Binding a surface that mixes oily side chains with carboxylates poses a chemical problem: a partner must cover the nonpolar groups without stripping water from charges it cannot compensate. The target here is an auto-transporter adhesin head GIN domain-containing protein from Odoribacteraceae, possibly a single domain of it, and the binder is a nanobody of 118 residues. Nothing here is measured: the structures are computed, and each change is judged by how a model rates the predicted interface.

Target sequence: MKTILIISLLLLLQVDSKDCLKSADKIILKYAGFDLETIIEITPQHFDVAFTDDCYIKIYEDSIYINKILHLLKELKVQDRDSTFGINTRAKIEIYNAGKVCNIYLDQFTVLINGIEYKNTPELCAEFEKLQAKPLDD

Starting nanobody: EVQLVESGGGLVQPGGSLRLSCAASDYDLSKSMNGWYRQAPGKGREFVAAILRSGDTLYADSVKGRFTISRDNSKNTVYLQMNSLRAEDTAVYYCAAVNLRLRGSAYWGQGTQVTVSS

Structure prediction before any mutation:
């Protein structure tokens, strides 16, 4: 009985951490490259400063593409936590809804949403990797 | 050919100061993320300090308040001012740079020895 209650509570916490995924007016993908070499670890706090003018950006305002991204995020599974573990951030998703923004940070293996770590997927990674087909050099 | 050349290392007493320089040729440091690493005998390479393209700086906890990284774009040079040096700061110090827009590997210098000894 305690084990079932604990599992149910964990599922509710996972849904609560994804509350900002209910709907969106706009989604912005920012992508530096999952295999990009940097000389330091880029924490979520440093992502914007480190990659200003140095990342691929895609803005989605069409509901079809917005709902695709939201679906991929809703399907993520919580990552098991076995040790202290940092994210070396290579991508960001900004979800805008009714004047509020939800920031989601990624590396190739991990997606961080509201302090909860989720396992990244090939499908979500592919959405970012599509952006890299455009040149950054100008 | 891209080259990063460190200088300014040497022997210094504990509590002393040194200023390391990293001069770049065929590479624009103002467009790159720059950093200093060090390697003590028998240890792995350790992060010391970085300066981002924006000018923001980051430091290892072991050097905060004692070391200052800076970049002079007119001289295409990155500096590491090391104050209040301690024996544990003894290492070979390496300069590194990467231009994230070019999507290449980082460049590394050959290193300069810093020895802190009484």
């Amino acid at each position: 009985m305690k084990t079932i209650l604990i599992i149910s509570l964990l599922l509710l916490l996972q849904v609560d951490s994804k509350d900002c995924l209910k709907s969106a007016d706009k989604i912005i993908l920012k992508y530096a490259g999952f295999d990009l070499e940097t000389i330091i670890e880029i924490t979520p706090q440093h992502f914007d400063v480190a990659f200003t003018d140095d990342c691929y950006i895609k803005i989605y305002e069409d509901s079809i593409y917005i709902n695709k991204i939201l679906h991929l995020l809703k399907e993520l599974k919580v990552q098991d936590r076995d040790s202290t573990f940092g994210i070396n951030t290579r991508a960001k998703i900004e979800i805008y809804n009714a004047g509020k923004v939800c920031n989601i940070y990624l590396d190739q293996f991990t997606v961080l949403i509201n302090g909860i770590e989720y396992k990244n997927t090939p499908e979500l990674c592919a959405e970012f990797e599509k952006l890299q087909a455009k040149p950054l050099d100008d | 050919e891209v080259q990063l050349v460190e200088s300014g290392g040497g022997l210094v007493q504990p509590g002393g100061s040194l200023r390391l320089s990293c001069a770049a040729s065929d590479y624009d440091l103002s467009k790159s993320m720059n950093g200093w690493y060090r390697q003590a005998p028998g240890k792995g390479r350790e992060f010391v300090a970085a300066i981002l393209r924006s000018g923001d700086t980051l430091y290892a906890d072991s050097v905060k308040g004692r070391f200052t990284i800076s970049r002079d774009n007119s001289k295409n040079t990155v500096y590491l001012q090391m104050n209040s040096l301690r024996a544990e700061d003894t290492a070979v110090y390496y300069c590194a740079a990467v231009n994230l827009r070019l999507r290449g590997s980082a460049y590394w210098g050959q290193g300069t020895q810093v020895t802190v000894s009484s």

Residues are numbered sequentially along each chain, without antibody conventions. The nanobody's three binding loops, CDR1 to CDR3, and part of its framework meet the target's loops and a helix spanning His46 to Phe51. Each variant is made from the running best and compared with it.

Ser105Glu, in CDR3, makes the nanobody much less likely to bind, by the model. The serine only grazes target Glu37, and the variant has no reliable pose. Repulsion between the glutamates may contribute, but the contacts do not establish a cause.

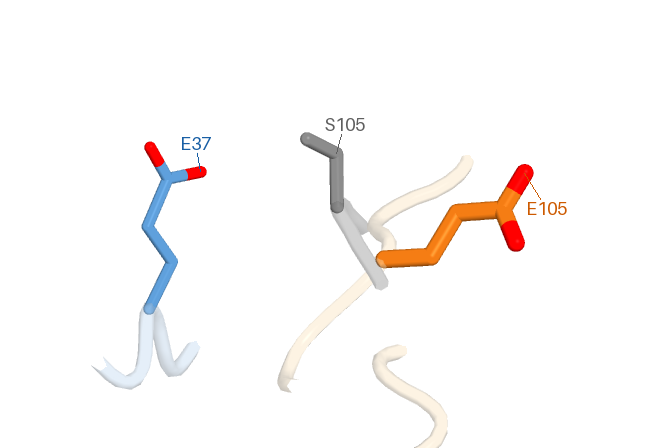
Ser105Glu beside target Glu37, with the old side chain in gray, the new one in orange and target residues in blue. In every panel, a dashed line is a polar contact in that particular model; the description keeps to bonds found in a majority of the models.

Met33Phe, in CDR1, also makes predicted binding far less likely. Methionine lies against target Ile39 and Ile40, whereas with phenylalanine the model cannot settle on a complex. A rigid ring may fit poorly where a flexible chain can adapt.

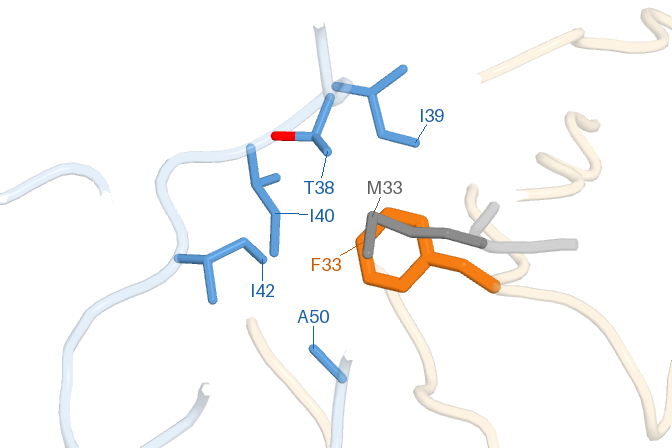
Met33Phe with target Thr38, Ile39, Ile40, Ile42 and Ala50.

Leu100Val, in CDR3, leaves the modelled likelihood of binding about the same. Valine keeps leucine's contacts with target Leu36, Phe51 and Asp54, so a smaller aliphatic group seems adequate. Binder Met33 and Val98 gain target Thr38, while Met33 loses Ile40. The running best retains leucine.

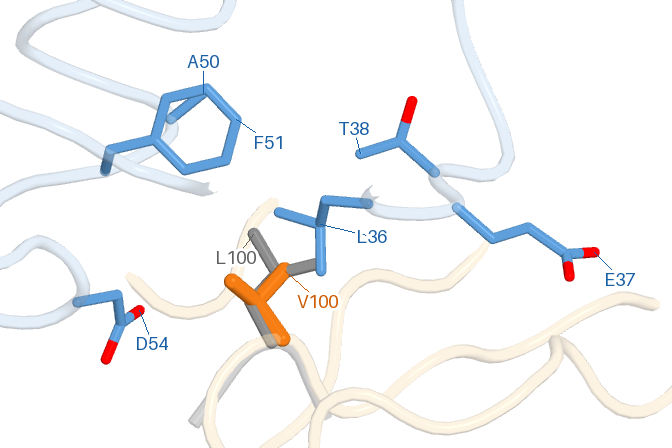
Leu100Val among target Leu36, Thr38, Phe51 and Asp54.

With Leu52Lys, in CDR2, the model finds binding much less likely. Leucine covers Val49 and Ala50 on the target helix; the lysine variant has no dependable placement. These nonpolar side chains would offer its charge little in return for lost water.

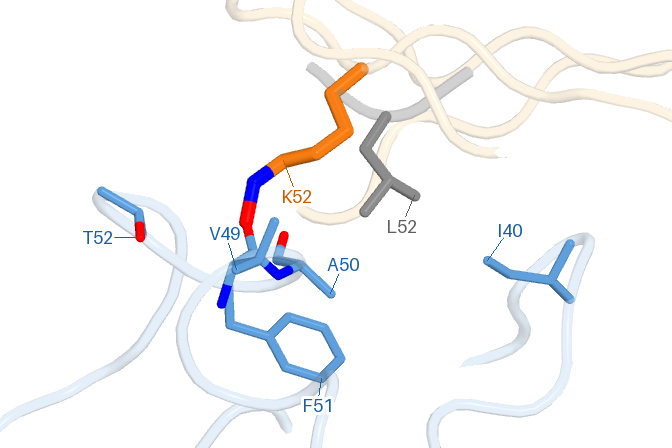
Leu52Lys near target Ile40, Val49 and Ala50.

Arg53Lys, next along CDR2, is more likely to bind, by the model. Both residues form a salt bridge with target Asp54, so the contacts do not explain the gain. This variant becomes the running best.

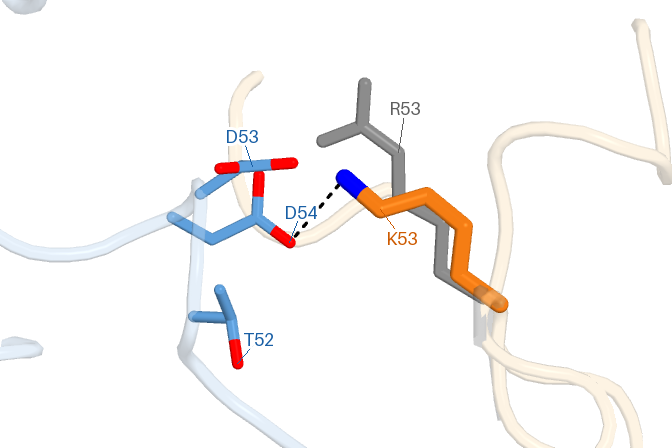
Arg53Lys facing target Thr52, Asp53 and Asp54.

Arg101Tyr, in CDR3, sharply lowers the predicted chance of binding. In the running best, this arginine forms a salt bridge with target Asp54, hydrogen-bonds to the backbone of Asp53 and Asp137, and rests on Leu136. Tyrosine has neither the charge nor the multiple hydrogen-bond donors, which may be why no convincing complex emerges.

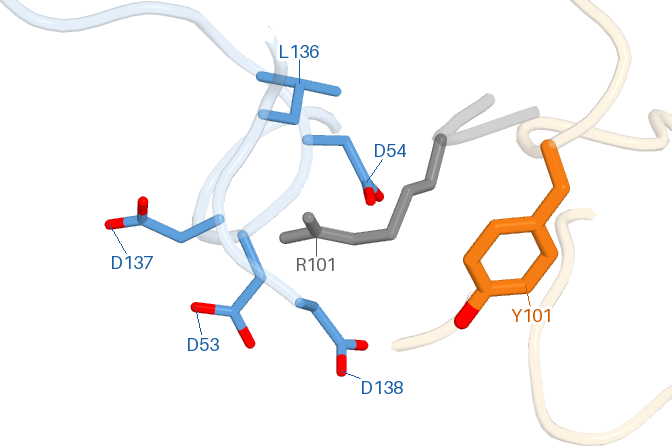
Arg101Tyr laid onto the earlier design's pose, near target Asp53, Asp54, Leu136 and Asp137.

Leu100His is far less likely to bind, in the model's view. Leucine's packing on target Leu36, Phe51 and Asp54 gives way to an uncertain pose. Since valine is tolerated, the trouble plausibly lies in histidine's polarity or flat shape.

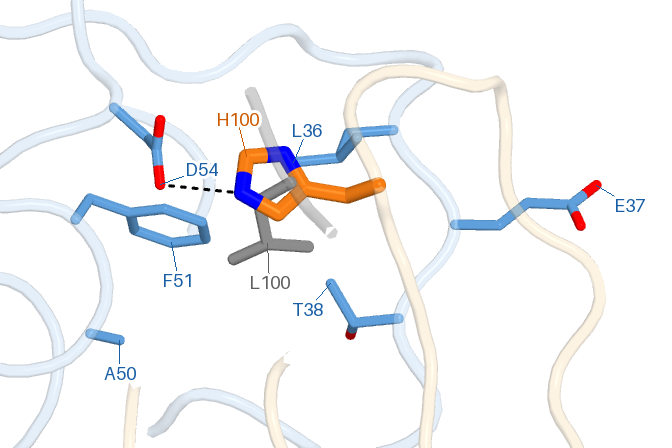
Leu100His among target Leu36, Phe51 and Asp54.

For Leu100Glu, too, predicted binding becomes much less likely. The model cannot place this variant with confidence. A carboxylate in leucine's place would lie against nonpolar Leu36 and Phe51 and near the target's negative Asp54, probably a double penalty.

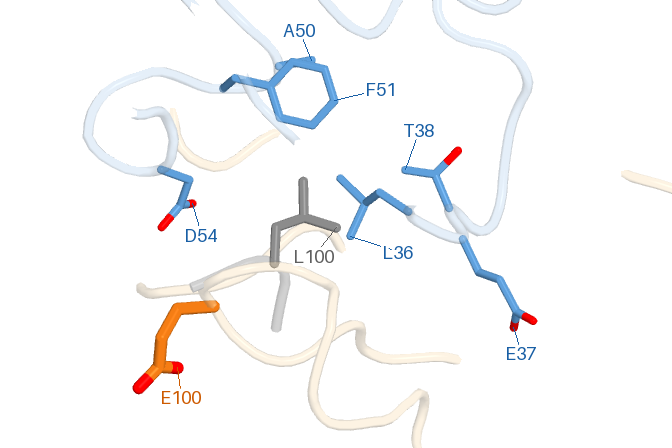
Leu100Glu among target Leu36, Phe51 and Asp54.

Ser105Asp is about as likely to bind as the running best, by the model, and is not kept. The serine, which now hydrogen-bonds to target Glu37, is replaced by a like charge close to that residue. Charge alone therefore seems insufficient to explain the glutamate result; side-chain length may matter, as may the intervening swap at binder position 53.

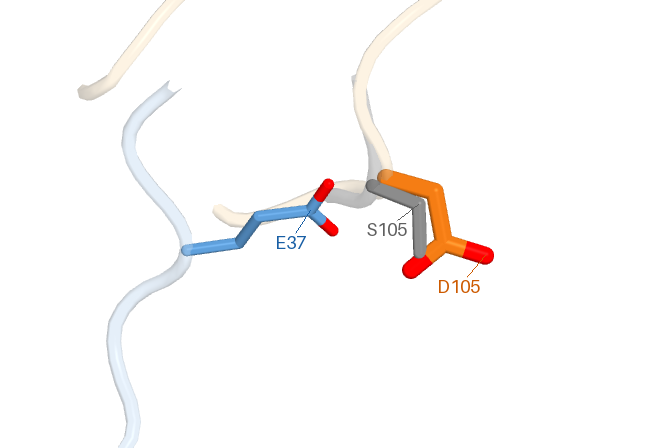
Ser105Asp beside target Glu37.

Leu52Ser/Arg101Gly brings a steep fall in the modelled likelihood of binding. It removes both the leucine covering target Val49 and Ala50 and the arginine engaging Asp53, Asp54 and Asp137, leaving no trustworthy pose. Either loss could be responsible.

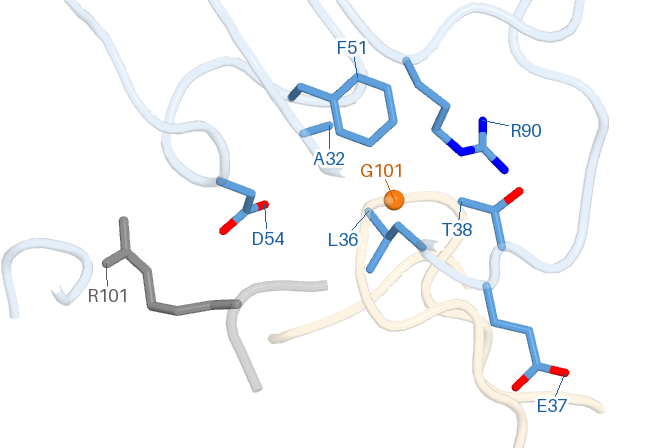
The Arg101Gly swap laid onto the earlier design's pose, with target Leu36, Phe51 and Asp54.

The model rates Met33Trp/Arg101Lys much less likely to bind. Methionine touches target Thr38, Ile39 and Ile40; tryptophan loses Ile39, adds Ile42, Ala50 and Phe51, and hydrogen-bonds to the Ala50 backbone. Lysine, though positive, holds no steady contact in place of arginine's network. Binder Leu58 also loses target Ile40, and binder Arg103 and Ala106 lose hydrogen bonds to Ala32 and Glu37. The two swaps cannot be separated, but wider contact at one position evidently need not improve the whole interface.

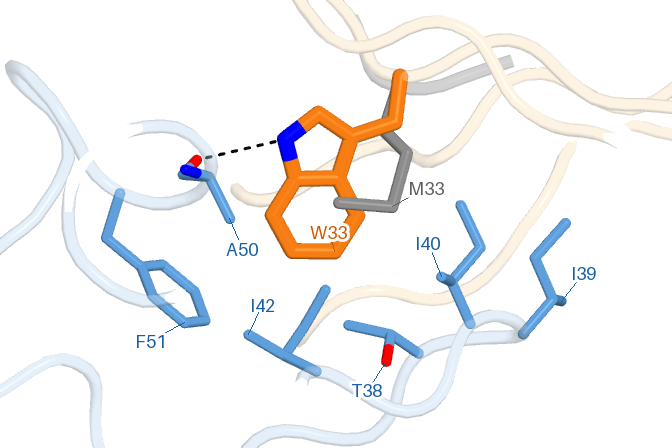
The Met33Trp swap with target Thr38, Ile39, Ile40, Ile42, Ala50 and Phe51.

Arg101Ser/Arg103Leu, both in CDR3, is likewise predicted to be far less likely to bind. Besides the Arg101 network, it gives up Arg103's hydrogen bonds to the backbone of target Ala32 and Asp54 and its packing on Leu36. No firm pose remains. Losing two positive charges beside an acidic loop is a plausible cause, though each swap's share is unknown.

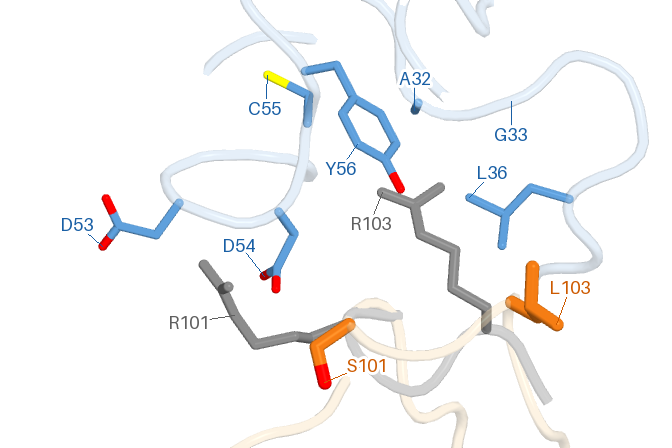
Arg101Ser/Arg103Leu near target Ala32, Leu36, Asp53 and Asp54.

Leu52Phe/Ser105Pro raises the likelihood of binding, by the model. Phenylalanine keeps target Val49 and Ala50 and extends to Ile40 and His46, while proline gives up serine's hydrogen bond and scarcely meets Glu37. Binder Met33 gains target Ile42, Ala106 packs against Glu37, and Leu58 loses Ile40. Broader nonpolar coverage or a stiffer CDR3 could help, but neither swap is tested alone. Both enter the running best.

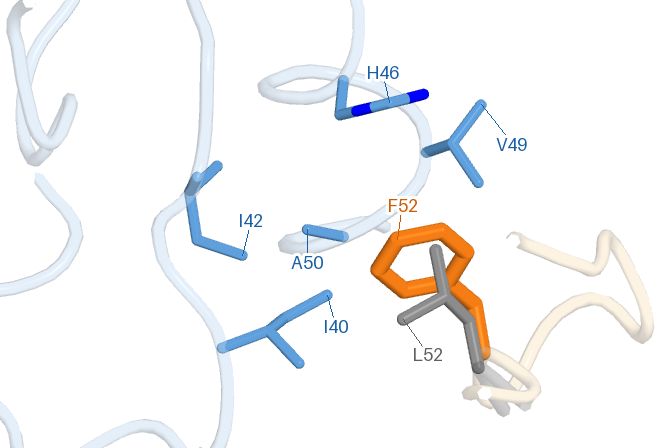
The Leu52Phe swap with target Ile40, Ile42, His46, Val49 and Ala50.

Met33Gln makes predicted binding more likely still. Methionine packs on target Ile39, Ile40 and Ile42; glutamine packs only on Ile39 but hydrogen-bonds to the backbone of both Ile39 and Ala50. Its slender, flexible side chain apparently bridges loop and helix, showing that a patch of oily side chains can also offer polar backbone partners. Around it, binder Phe52 trades target Ile40 for Ile42, Leu58 regains Ile40 and Val98 gains Thr38, while binder Tyr37 and Ala50 lose packing on Ile39 and Ile40, respectively. Glutamine is carried forward.

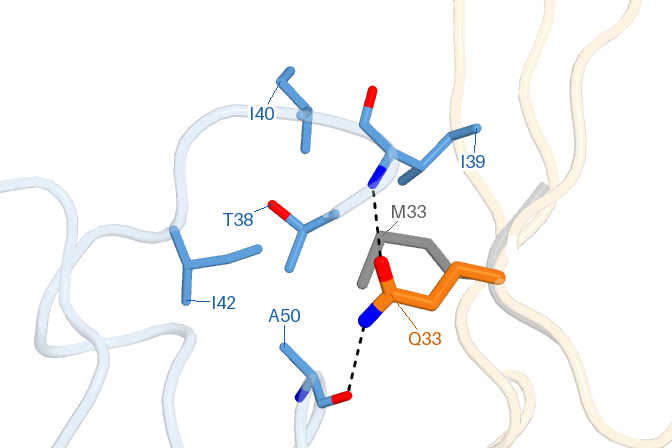
Met33Gln with target Ile39, Ile40, Ile42 and Ala50.

Leu58Val, in CDR2, makes no appreciable difference to the modelled chance of binding. Both side chains touch target Ile40 and His46, and binder Phe52 recovers Ile40, perhaps making up for the smaller residue. Leucine stays.

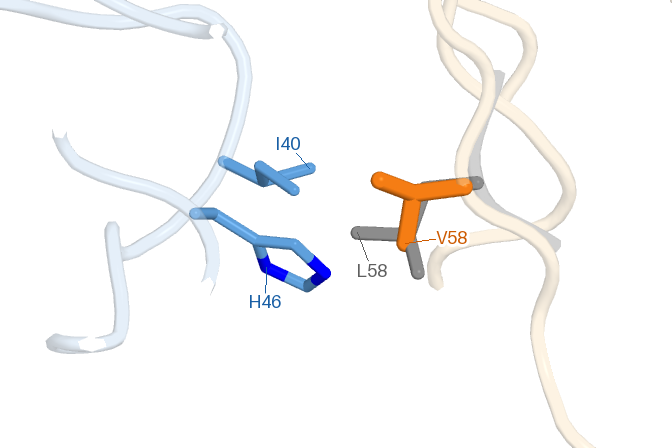
Leu58Val against target Ile40 and His46.

With Ala106Ile, in CDR3, the model considers binding about equally likely. Isoleucine still packs on target Glu37 but lacks the backbone hydrogen bond that alanine makes. Either that bond is dispensable or the added bulk offsets its loss. The running best is unchanged.

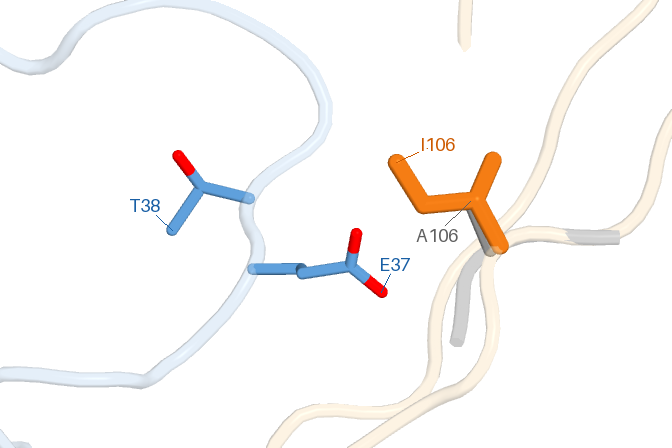
Ala106Ile beside target Glu37 and Thr38.

Arg103Tyr is neither clearly more nor less likely to bind, by the model, and is set aside. Tyrosine preserves packing on target Leu36 and exchanges a hydrogen bond to the Ala32 backbone for one to Gln132, while binder Leu100 loses Thr38. Positive charge thus appears optional here.

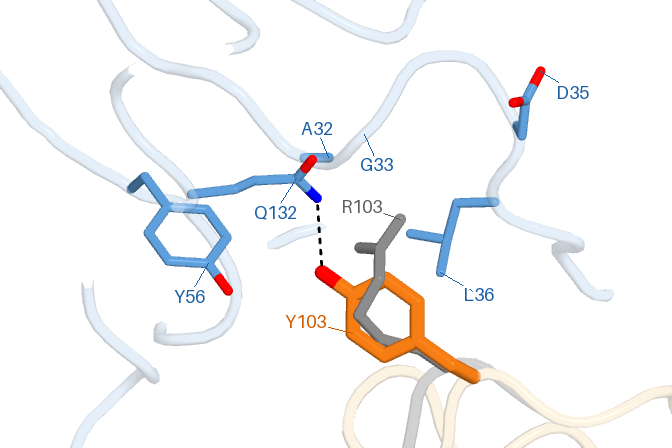
Arg103Tyr with target Ala32, Leu36 and Gln132.

The best design overall carries Met33Gln/Leu52Phe/Arg53Lys/Ser105Pro. By the model, it is far more likely to bind than the starting nanobody, and its interface is predicted with confidence.

Final nanobody: EVQLVESGGGLVQPGGSLRLSCAASDYDLSKSQNGWYRQAPGKGREFVAAIFKSGDTLYADSVKGRFTISRDNSKNTVYLQMNSLRAEDTAVYYCAAVNLRLRGPAYWGQGTQVTVSS

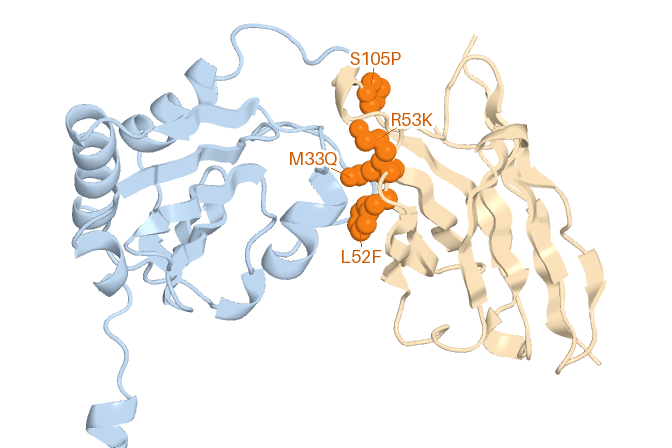
The final complex, with the target in pale blue, the binder in pale orange and side chains that differ from the start as orange spheres.

For this target, the predictions favor positive charge at Asp54, nonpolar cover around it and hydrogen bonds to exposed backbone. Binder position 53 does better with lysine, whereas position 101 appears to need arginine: every variant replacing it fares much worse, although only tyrosine is tested alone. Position 100 suits an aliphatic residue against target Leu36 and Phe51, and position 52 a hydrophobic one against the helix, with phenylalanine favored alongside Pro105. Glutamine at position 33 links the target's Ile39 and Ala50 backbone, supported by binder Tyr37, Phe47 and Val98 along Thr38 to Ile40. Binder positions 58, 103 and 106 tolerate the substitutions tried. The predictions argue against aromatic rings at 33, lysine at 52, histidine or glutamate at 100, and glutamate at 105.